The nanobody covered a patch of an ester cyclase from Natrialbaceae where helices meet several loops. Much of this surface was nonpolar, with acidic side chains scattered around it.

Target sequence: MITTPEENKEIVRKFPEEVISEQNIDLIDEIATEDVIDHHDTFGKTQGREALKETTEYLYEAFSGPSATVKDVVAESNRVAIRWSSRGIHEGEFMGFEPTGKAYVIEVTMFARMKDGKIAERWVLSDTLGMLQQFGVIEQPNS

Starting nanobody (VHH) sequence: DVQLQASGGGSVQAGGSLRLSCVASQNISQFFIIGWYRQVPGSQRERVALIIDGEPFYAGSVEGRFTISRDNAKNSIYLQMNNLKPEDSAVYYCRAIGLRQYWGQGTQVTVSS

Structure prediction before any mutation:
Amino acid sequence: MITTPEENKEIVRKFPEEVISEQNIDLIDEIATEDVIDHHDTFGKTQGREALKETTEYLYEAFSGPSATVKDVVAESNRVAIRWSSRGIHEGEFMGFEPTGKAYVIEVTMFARMKDGKIAERWVLSDTLGMLQQFGVIEQPNS
Amino acid sequence: DVQLQASGGGSVQAGGSLRLSCVASQNISQFFIIGWYRQVPGSQRERVALIIDGEPFYAGSVEGRFTISRDNAKNSIYLQMNNLKPEDSAVYYCRAIGLRQYWGQGTQVTVSS
């Protein structure tokens, strides 16, 4: 199945807009391949839908009221690049830190390789260090 | 499952130095946070020095005296502790945090006045 770049944009937008903002975890089965490869700067490399669901559900438990607003999306051939802002409240344990009750706003980028109308591979950069700084749980770097 | 083995503790006079080591059984580059905590009996463990996404962060009480580093080829992290003070006496633990979280066993540091 070959999807157009415009169709690919629509599929990829569902991750921030529905998987994140509506907490629709089951949508991963529709928009990602069974063996999807995830390159995440915070969680490392994982493979398969179950791993992608696990990392996504970890974020659901760490943060309340998640909201992702798509800022830009471009596509060519079987590649999509998308940028969004993510917001939420730190109400669960995250990366070894107890909840602070503080809000965050970060920018997230994802580059996706599409196959058969689904995300087959993605590279995610999230501003997790910036998020921890917004929570006040770490000091300014001293290098 | 990842195992962390801490070593290098001991007794030293105030003003002295020690170097702690922590060896991981697996690749340490997989961890978003790695570093050192310490605990005085009757208190909670406190953060001493962490590497978060490759950047070092220090508790205010040790800044300028302690240096954290890592060697990915040896799956090891280190804590160089200079100008030690009696209040640095504690059990030191290494910790690694990524998809899962792990603690090493402690190594005792004792600083005499």

The structures here were modeled, not measured, so every effect on binding is a prediction. Residues are numbered sequentially along each chain, not by an antibody scheme, and all mutations were in the binder. A script chose them and built each variant on the current lead, initially the starting nanobody.

Variant 1 was F32K+I52H+R95F. In the binder, CDR1 Phe32 had rested against target Thr42, Met95 and Thr128, CDR2 Ile52 against target Leu129 and Ile138, and CDR3 Arg95 had only grazed target Gly96. The variant was a far poorer predicted binder than the start, and its position on the target was uncertain. Putting polar side chains into two largely nonpolar contacts probably cost packing, though the mutations could not be judged separately.

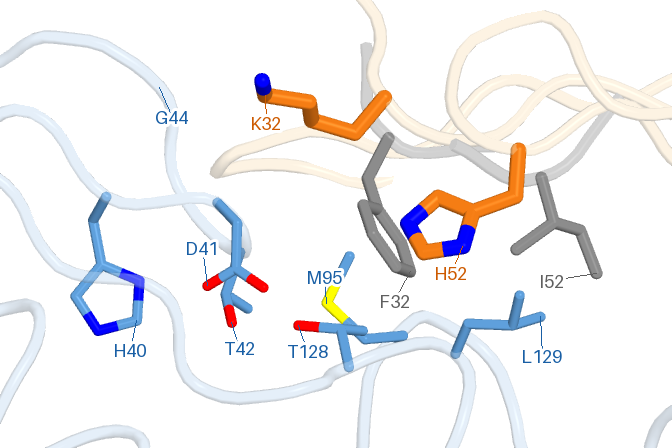
F32K and I52H near target Thr42, Met95, Thr128 and Leu129, with old side chains in gray, new ones in orange and target residues in blue. The close-ups each come from a single predicted structure, whose polar contacts are dashed; the text goes by what most predictions agree on, which may be fewer bonds.

Variant 2 combined F57Y+Y58D+R95Y. The binder's CDR2 Phe57 had lain along target Leu129 and the stretch from Ile138 to Pro141. Its neighbor Tyr58 had no lasting contact, and Arg95 only its light touch on target Gly96. By the score, the combination was far inferior. No reliable complex emerged, so the cause stayed open, although an added aspartate may have been unwelcome near an acidic target.

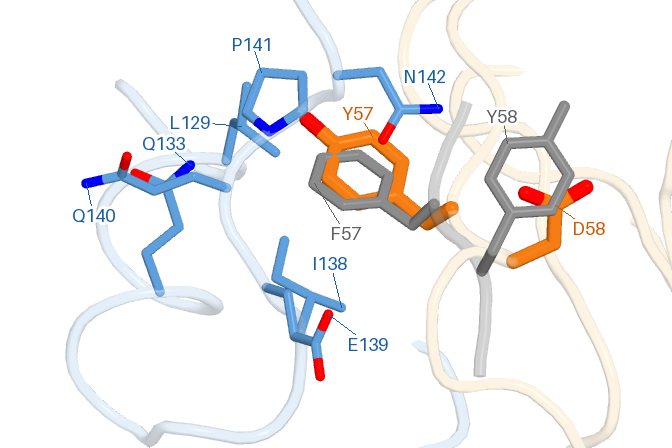
F57Y and Y58D with target Leu129, Gln133 and Ile138 through Asn142.

Variant 3 carried I52V+R95F+G98D. Binder Ile52 had packed against target Leu129 and Ile138, while CDR3 Arg95 and Gly98 had brushed target Gly96 and Met95, respectively. This was a much poorer predicted binder, with no dependable placement. Valine may have been too short for the nonpolar contact, or aspartate may have strained a loop that relied on glycine's flexibility.

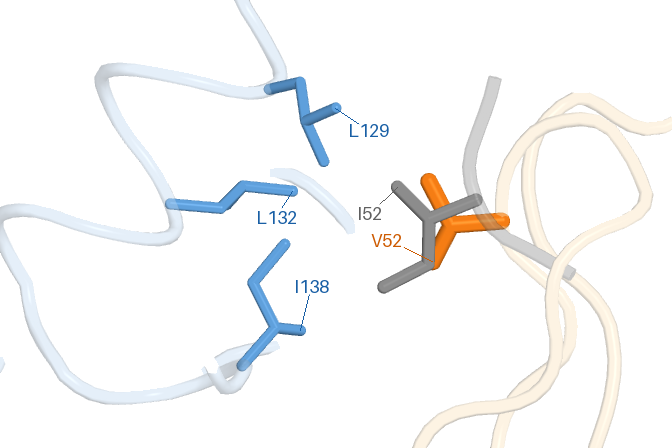
I52V beside target Leu129, Leu132 and Ile138.

In variant 4, F32H+G98Y replaced the binder ring that sat on target Thr42, Met95 and Thr128, along with the glycine that skimmed target Met95. The result was far inferior by the score, and the model could not settle on a binding mode. Histidine is smaller and more polar than phenylalanine and may have suited the methionine less well. Tyrosine could also have crowded CDR3.

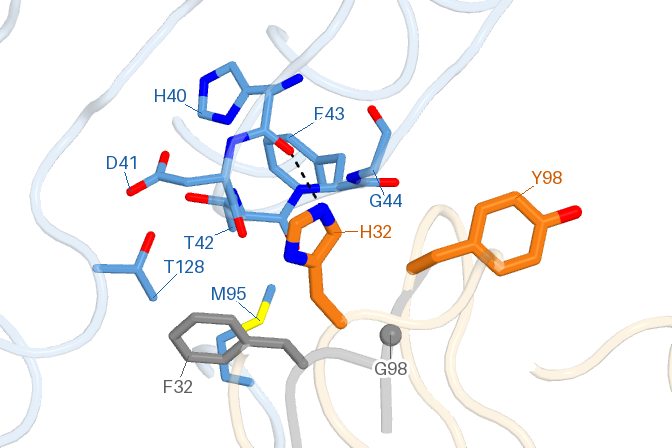
F32H and G98Y near target His40 through Gly44, Met95 and Thr128.

Variant 5, E55D+F57L+Y58P, changed only CDR2. Of these binder residues, Phe57 alone had held steady contacts, with target Leu129 and Ile138 through Pro141. A far poorer predicted binder resulted, and it could not be placed with confidence. Leucine lacks the broad face of a ring, and proline may have distorted the adjacent backbone.

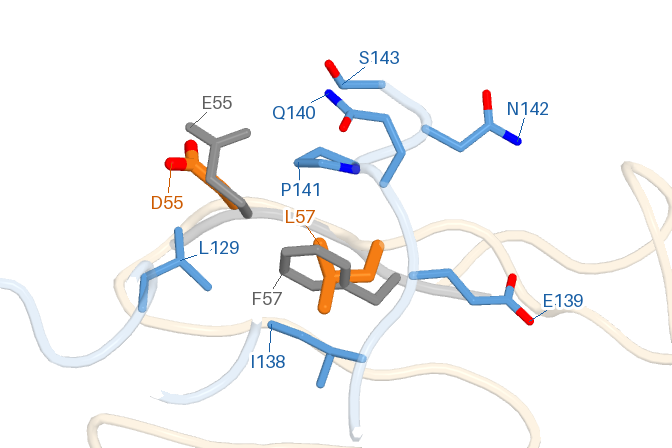
F57L and E55D, laid onto the earlier design's pose, with target Leu129 and Ile138 through Ser143.

Variant 6 introduced F32Y+D53S+R100H. Binder Phe32 had touched target Thr42, Met95 and Thr128, whereas Asp53 in CDR2 and Arg100 in CDR3 had no regular partners. The variant was a better predicted binder and became the current lead. Tyr32 kept the old contacts, added target Asp41 and hydrogen-bonded to the backbone of target Leu129. His100 formed a hydrogen bond with target Glu54, and Ser53 stayed free. Tyrosine plausibly helped by adding a polar anchor without giving up the ring, but the gain belonged to the three mutations together.

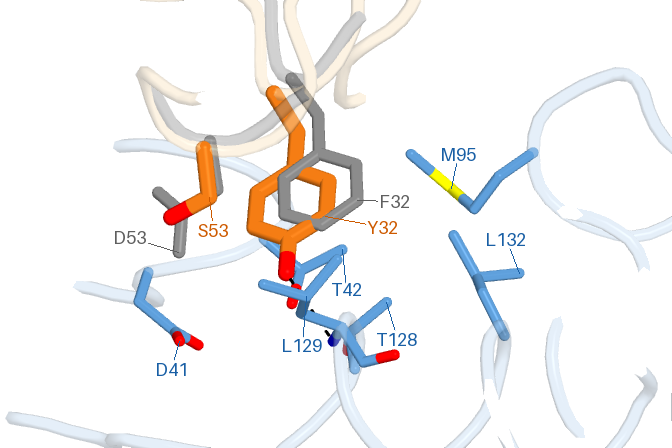
F32Y and D53S with target Asp41, Thr42, Met95, Thr128, Leu129 and Leu132.

Variant 7 applied Y32R+L50V to the new lead. Binder Tyr32 had supplied both packing and the bond to the target Leu129 backbone, while CDR2 Leu50 had just reached target Phe97. It proved far inferior by the score and gave no trustworthy complex. Arginine can donate hydrogen bonds, but its flexible, charged side chain was probably a poor substitute for the ring.

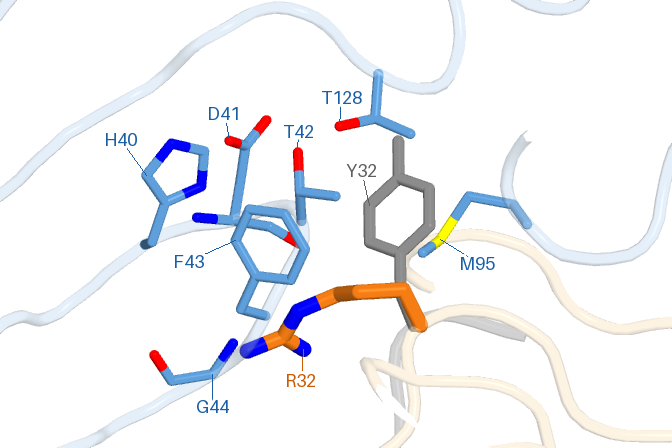
Y32R near target His40 through Gly44, Met95 and Thr128.

Variant 8 made two CDR3 mutations, I97E+L99I. Binder Ile97 had leaned on target Met95, and Leu99 on target Thr55. The pair gave a poorer predicted binder, even though contacts broadened. Ile99 reached target Phe43, Glu54, Thr55 and Tyr58, and Glu97 packed against target Met95 and Gly96, hydrogen-bonding to the latter's backbone. However, Glu97 also sat close to target Glu93, and repulsion between the two acids may have outweighed the additions.

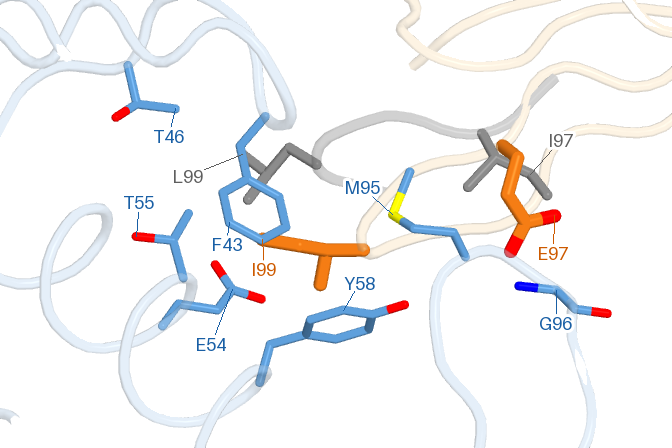
L99I and I97E with target Phe43, Glu54, Thr55, Tyr58, Met95 and Gly96.

Variant 9 was F57R+L99M. In the current lead, Phe57 had covered target Leu129, Ile138, Glu139 and Gln140, and Leu99 had met target Thr55. The score rated this variant far inferior, and its docking was unresolved. Arginine might in principle have paired with target Glu139, but losing the ring over the leucine and isoleucine was a plausible cost.

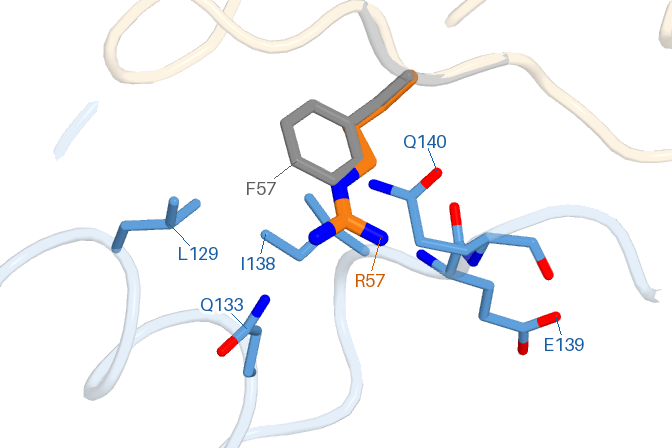
F57R, laid onto the earlier design's pose, with target Leu129, Gln133, Ile138, Glu139 and Gln140.

Variant 10 brought together Y32I+R95Y+H100A. Binder Tyr32 had been bonded to the target Leu129 backbone and His100 to target Glu54, while Arg95 had scarcely met target Gly96. This was a far poorer predicted binder. Ile32 retained only target Thr42 and Thr128, Ala100 made no stable contact, and Tyr95 merely grazed target Met95 and Gly96. Losing both hydrogen bonds and part of the packing likely explained much of the drop.

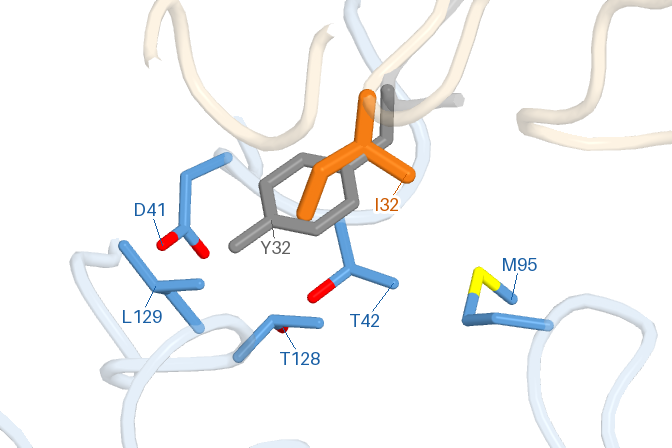
Y32I with target Asp41, Thr42, Met95, Thr128 and Leu129.

Variant 11 paired Y32H+I52Y. Binder Tyr32 had spanned target Asp41, Thr42, Met95 and Thr128 and bonded to the target backbone, and Ile52 had nestled against target Leu129, Leu132 and Ile138. By the score it was far inferior, with no convincing orientation on the target. Histidine probably lacked tyrosine's reach, and a bulky ring may not have fitted the space that isoleucine had filled.

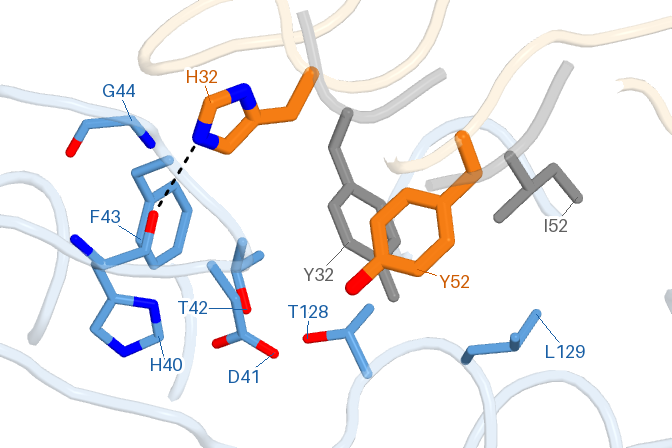
Y32H and I52Y near target His40 through Gly44, Thr128 and Leu129.

Variant 12, Y32M+P56Y+F57M, replaced the binder rings that lay on target Thr42, Met95 and Thr128 and on target Leu129 and Ile138 through Gln140. CDR2 Pro56 had no steady partner. The variant was a poorer predicted binder. Met32 kept those three contacts but lost target Asp41 and the backbone hydrogen bond, Met57 held only target Ile138, and Tyr56 found nothing lasting. Methionine seemed able to preserve some nonpolar packing while covering less than either ring.

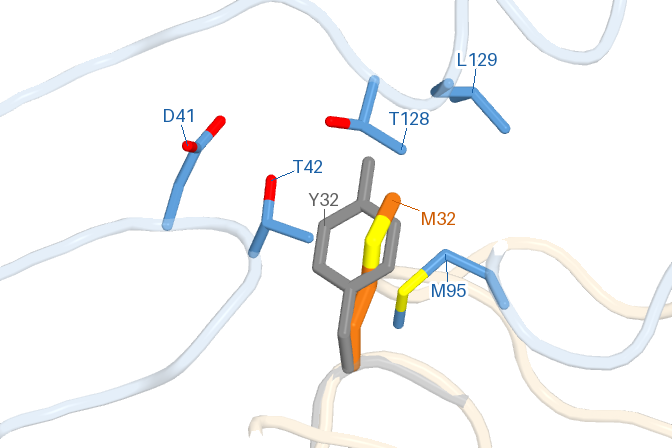
Y32M with target Asp41, Thr42, Met95, Thr128 and Leu129.

Variant 13 consisted of P56L+I97T. Binder Pro56 had stayed clear of the target, and Ile97 had packed against target Met95. Superior by the score, this variant took over as the current lead. Thr97 still touched target Met95, Leu56 had no persistent contact, and the binder's unchanged Leu99 gained target Tyr58. The mutated residues' own contacts did not explain the improvement, though a small uncharged residue at 97 may have let CDR3 settle differently.

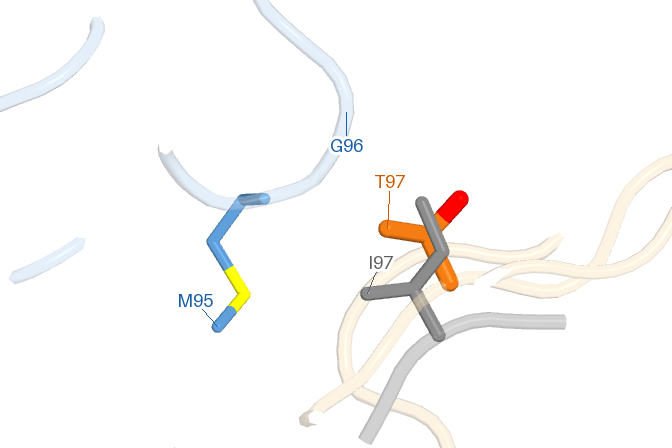
I97T beside target Met95 and Gly96.

Variant 14 tested F57Y+G98R. In this lead, Phe57 had packed against target Leu129 and Ile138, and Gly98 had lightly touched target Tyr58 and Met95. The outcome was a poorer predicted binder. Yet Tyr57 kept both contacts, and Arg98 packed against target Phe43 and hydrogen-bonded to its backbone. Binder Ile33 and Arg95 also picked up target Met95 and Gly96, respectively. These contacts did not account for the decline, which might have reflected loop strain from losing glycine or the cost of burying a hydroxyl.

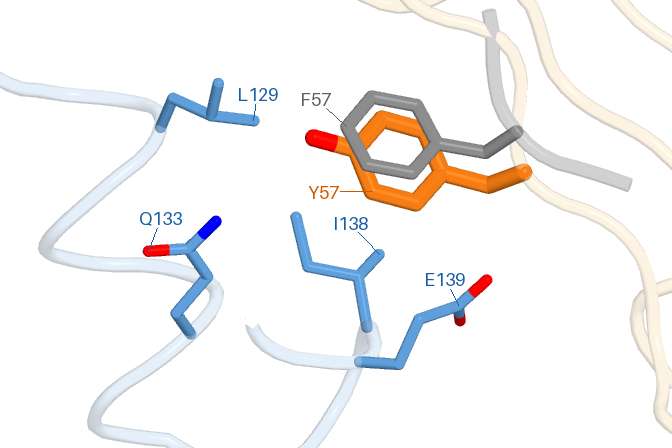
F57Y with target Leu129, Gln133, Ile138 and Glu139.

Variant 15 contained L50I+L99M. Binder Leu50 had made only glancing contact with target Ile138, and Leu99 had rested on target Glu54, Thr55 and Tyr58. This was a better predicted binder and became the current lead. Ile50 remained marginal, while Met99 kept all three partners and added target Phe43. Methionine's longer, flexible side chain probably fitted well against the two aromatic residues, although its effect was not isolated. Because variant 9 had also carried L99M, F57R now looked the likelier cause of that loss.

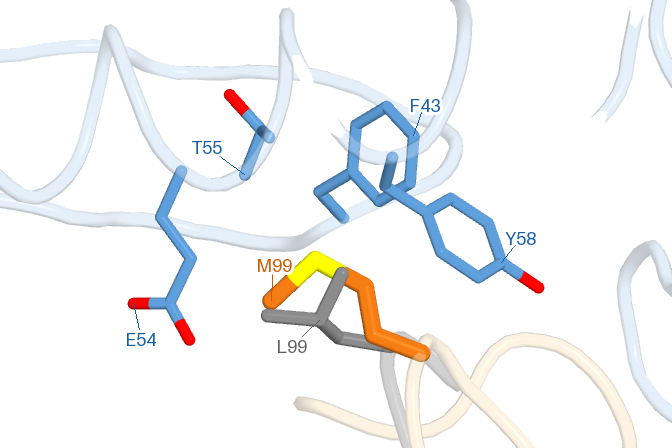
L99M with target Phe43, Glu54, Thr55 and Tyr58.

Variant 16 was I33K+I50A+G98L. The binder's CDR1 Ile33 had packed against target Phe97, Ile50 had skimmed target Ile138, and Gly98 had brushed target Tyr58 and Met95. The variant was far inferior by the score, and the model found no consistent pose for it. A charge beside the target's phenylalanine, a gap left by alanine or added bulk in CDR3 could each have contributed.

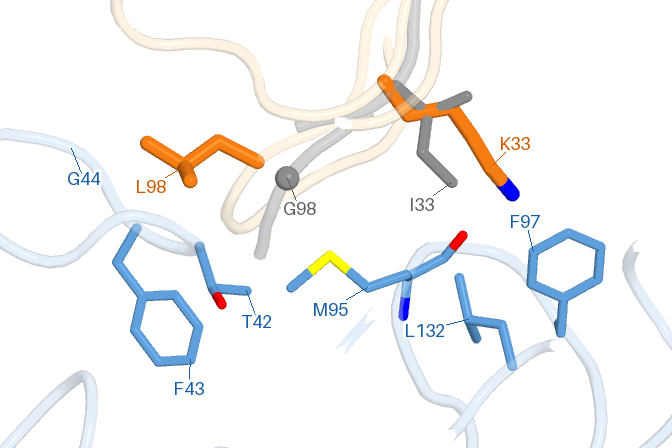
I33K and G98L, laid onto the earlier design's pose, near target Thr42, Phe43, Met95, Phe97 and Leu132.

The best design overall was variant 15, which carried F32Y+L50I+D53S+P56L+I97T+L99M+R100H. It was a far better predicted binder than the starting nanobody, and its interface was modeled with confidence.

Final sequence: DVQLQASGGGSVQAGGSLRLSCVASQNISQFYIIGWYRQVPGSQRERVAIIISGELFYAGSVEGRFTISRDNAKNSIYLQMNNLKPEDSAVYYCRATGMHQYWGQGTQVTVSS

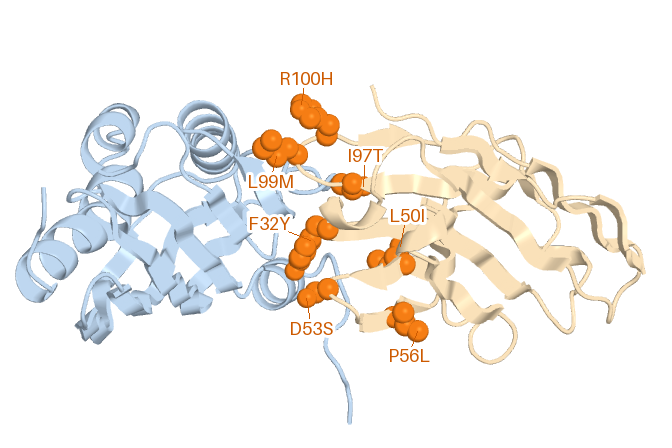
The whole final complex, with the target in pale blue, the binder in pale orange and side chains that differ from the start as orange spheres.

The predictions favored nonpolar packing from all three CDRs, secured by hydrogen bonds to the target backbone. In CDR1, they favored tyrosine at 32, lying on target Thr42, Met95 and Thr128 and bonding to Leu129, with Ile33 against target Phe97. In CDR2, isoleucine at 52 and phenylalanine at 57 covered target Leu129 and Ile138, with binder Glu55 also touching that leucine. In CDR3, the preferred combination was uncharged threonine at 97 on target Met95, glycine at 98, and methionine at 99 against target Phe43, Glu54, Thr55 and Tyr58. Binder Gln101 rested on target Gly96, and framework Arg47 bonded to the backbone of target Val137.

The predictions argued against charged or smaller side chains in place of the rings at 32 and 57, an acid at 97 near target Glu93, and the tested replacements of binder Ile52, Arg95 and Gly98. Since mutations always came in groups, these preferences were inferences, and extra contacts alone did not reliably make a better predicted binder.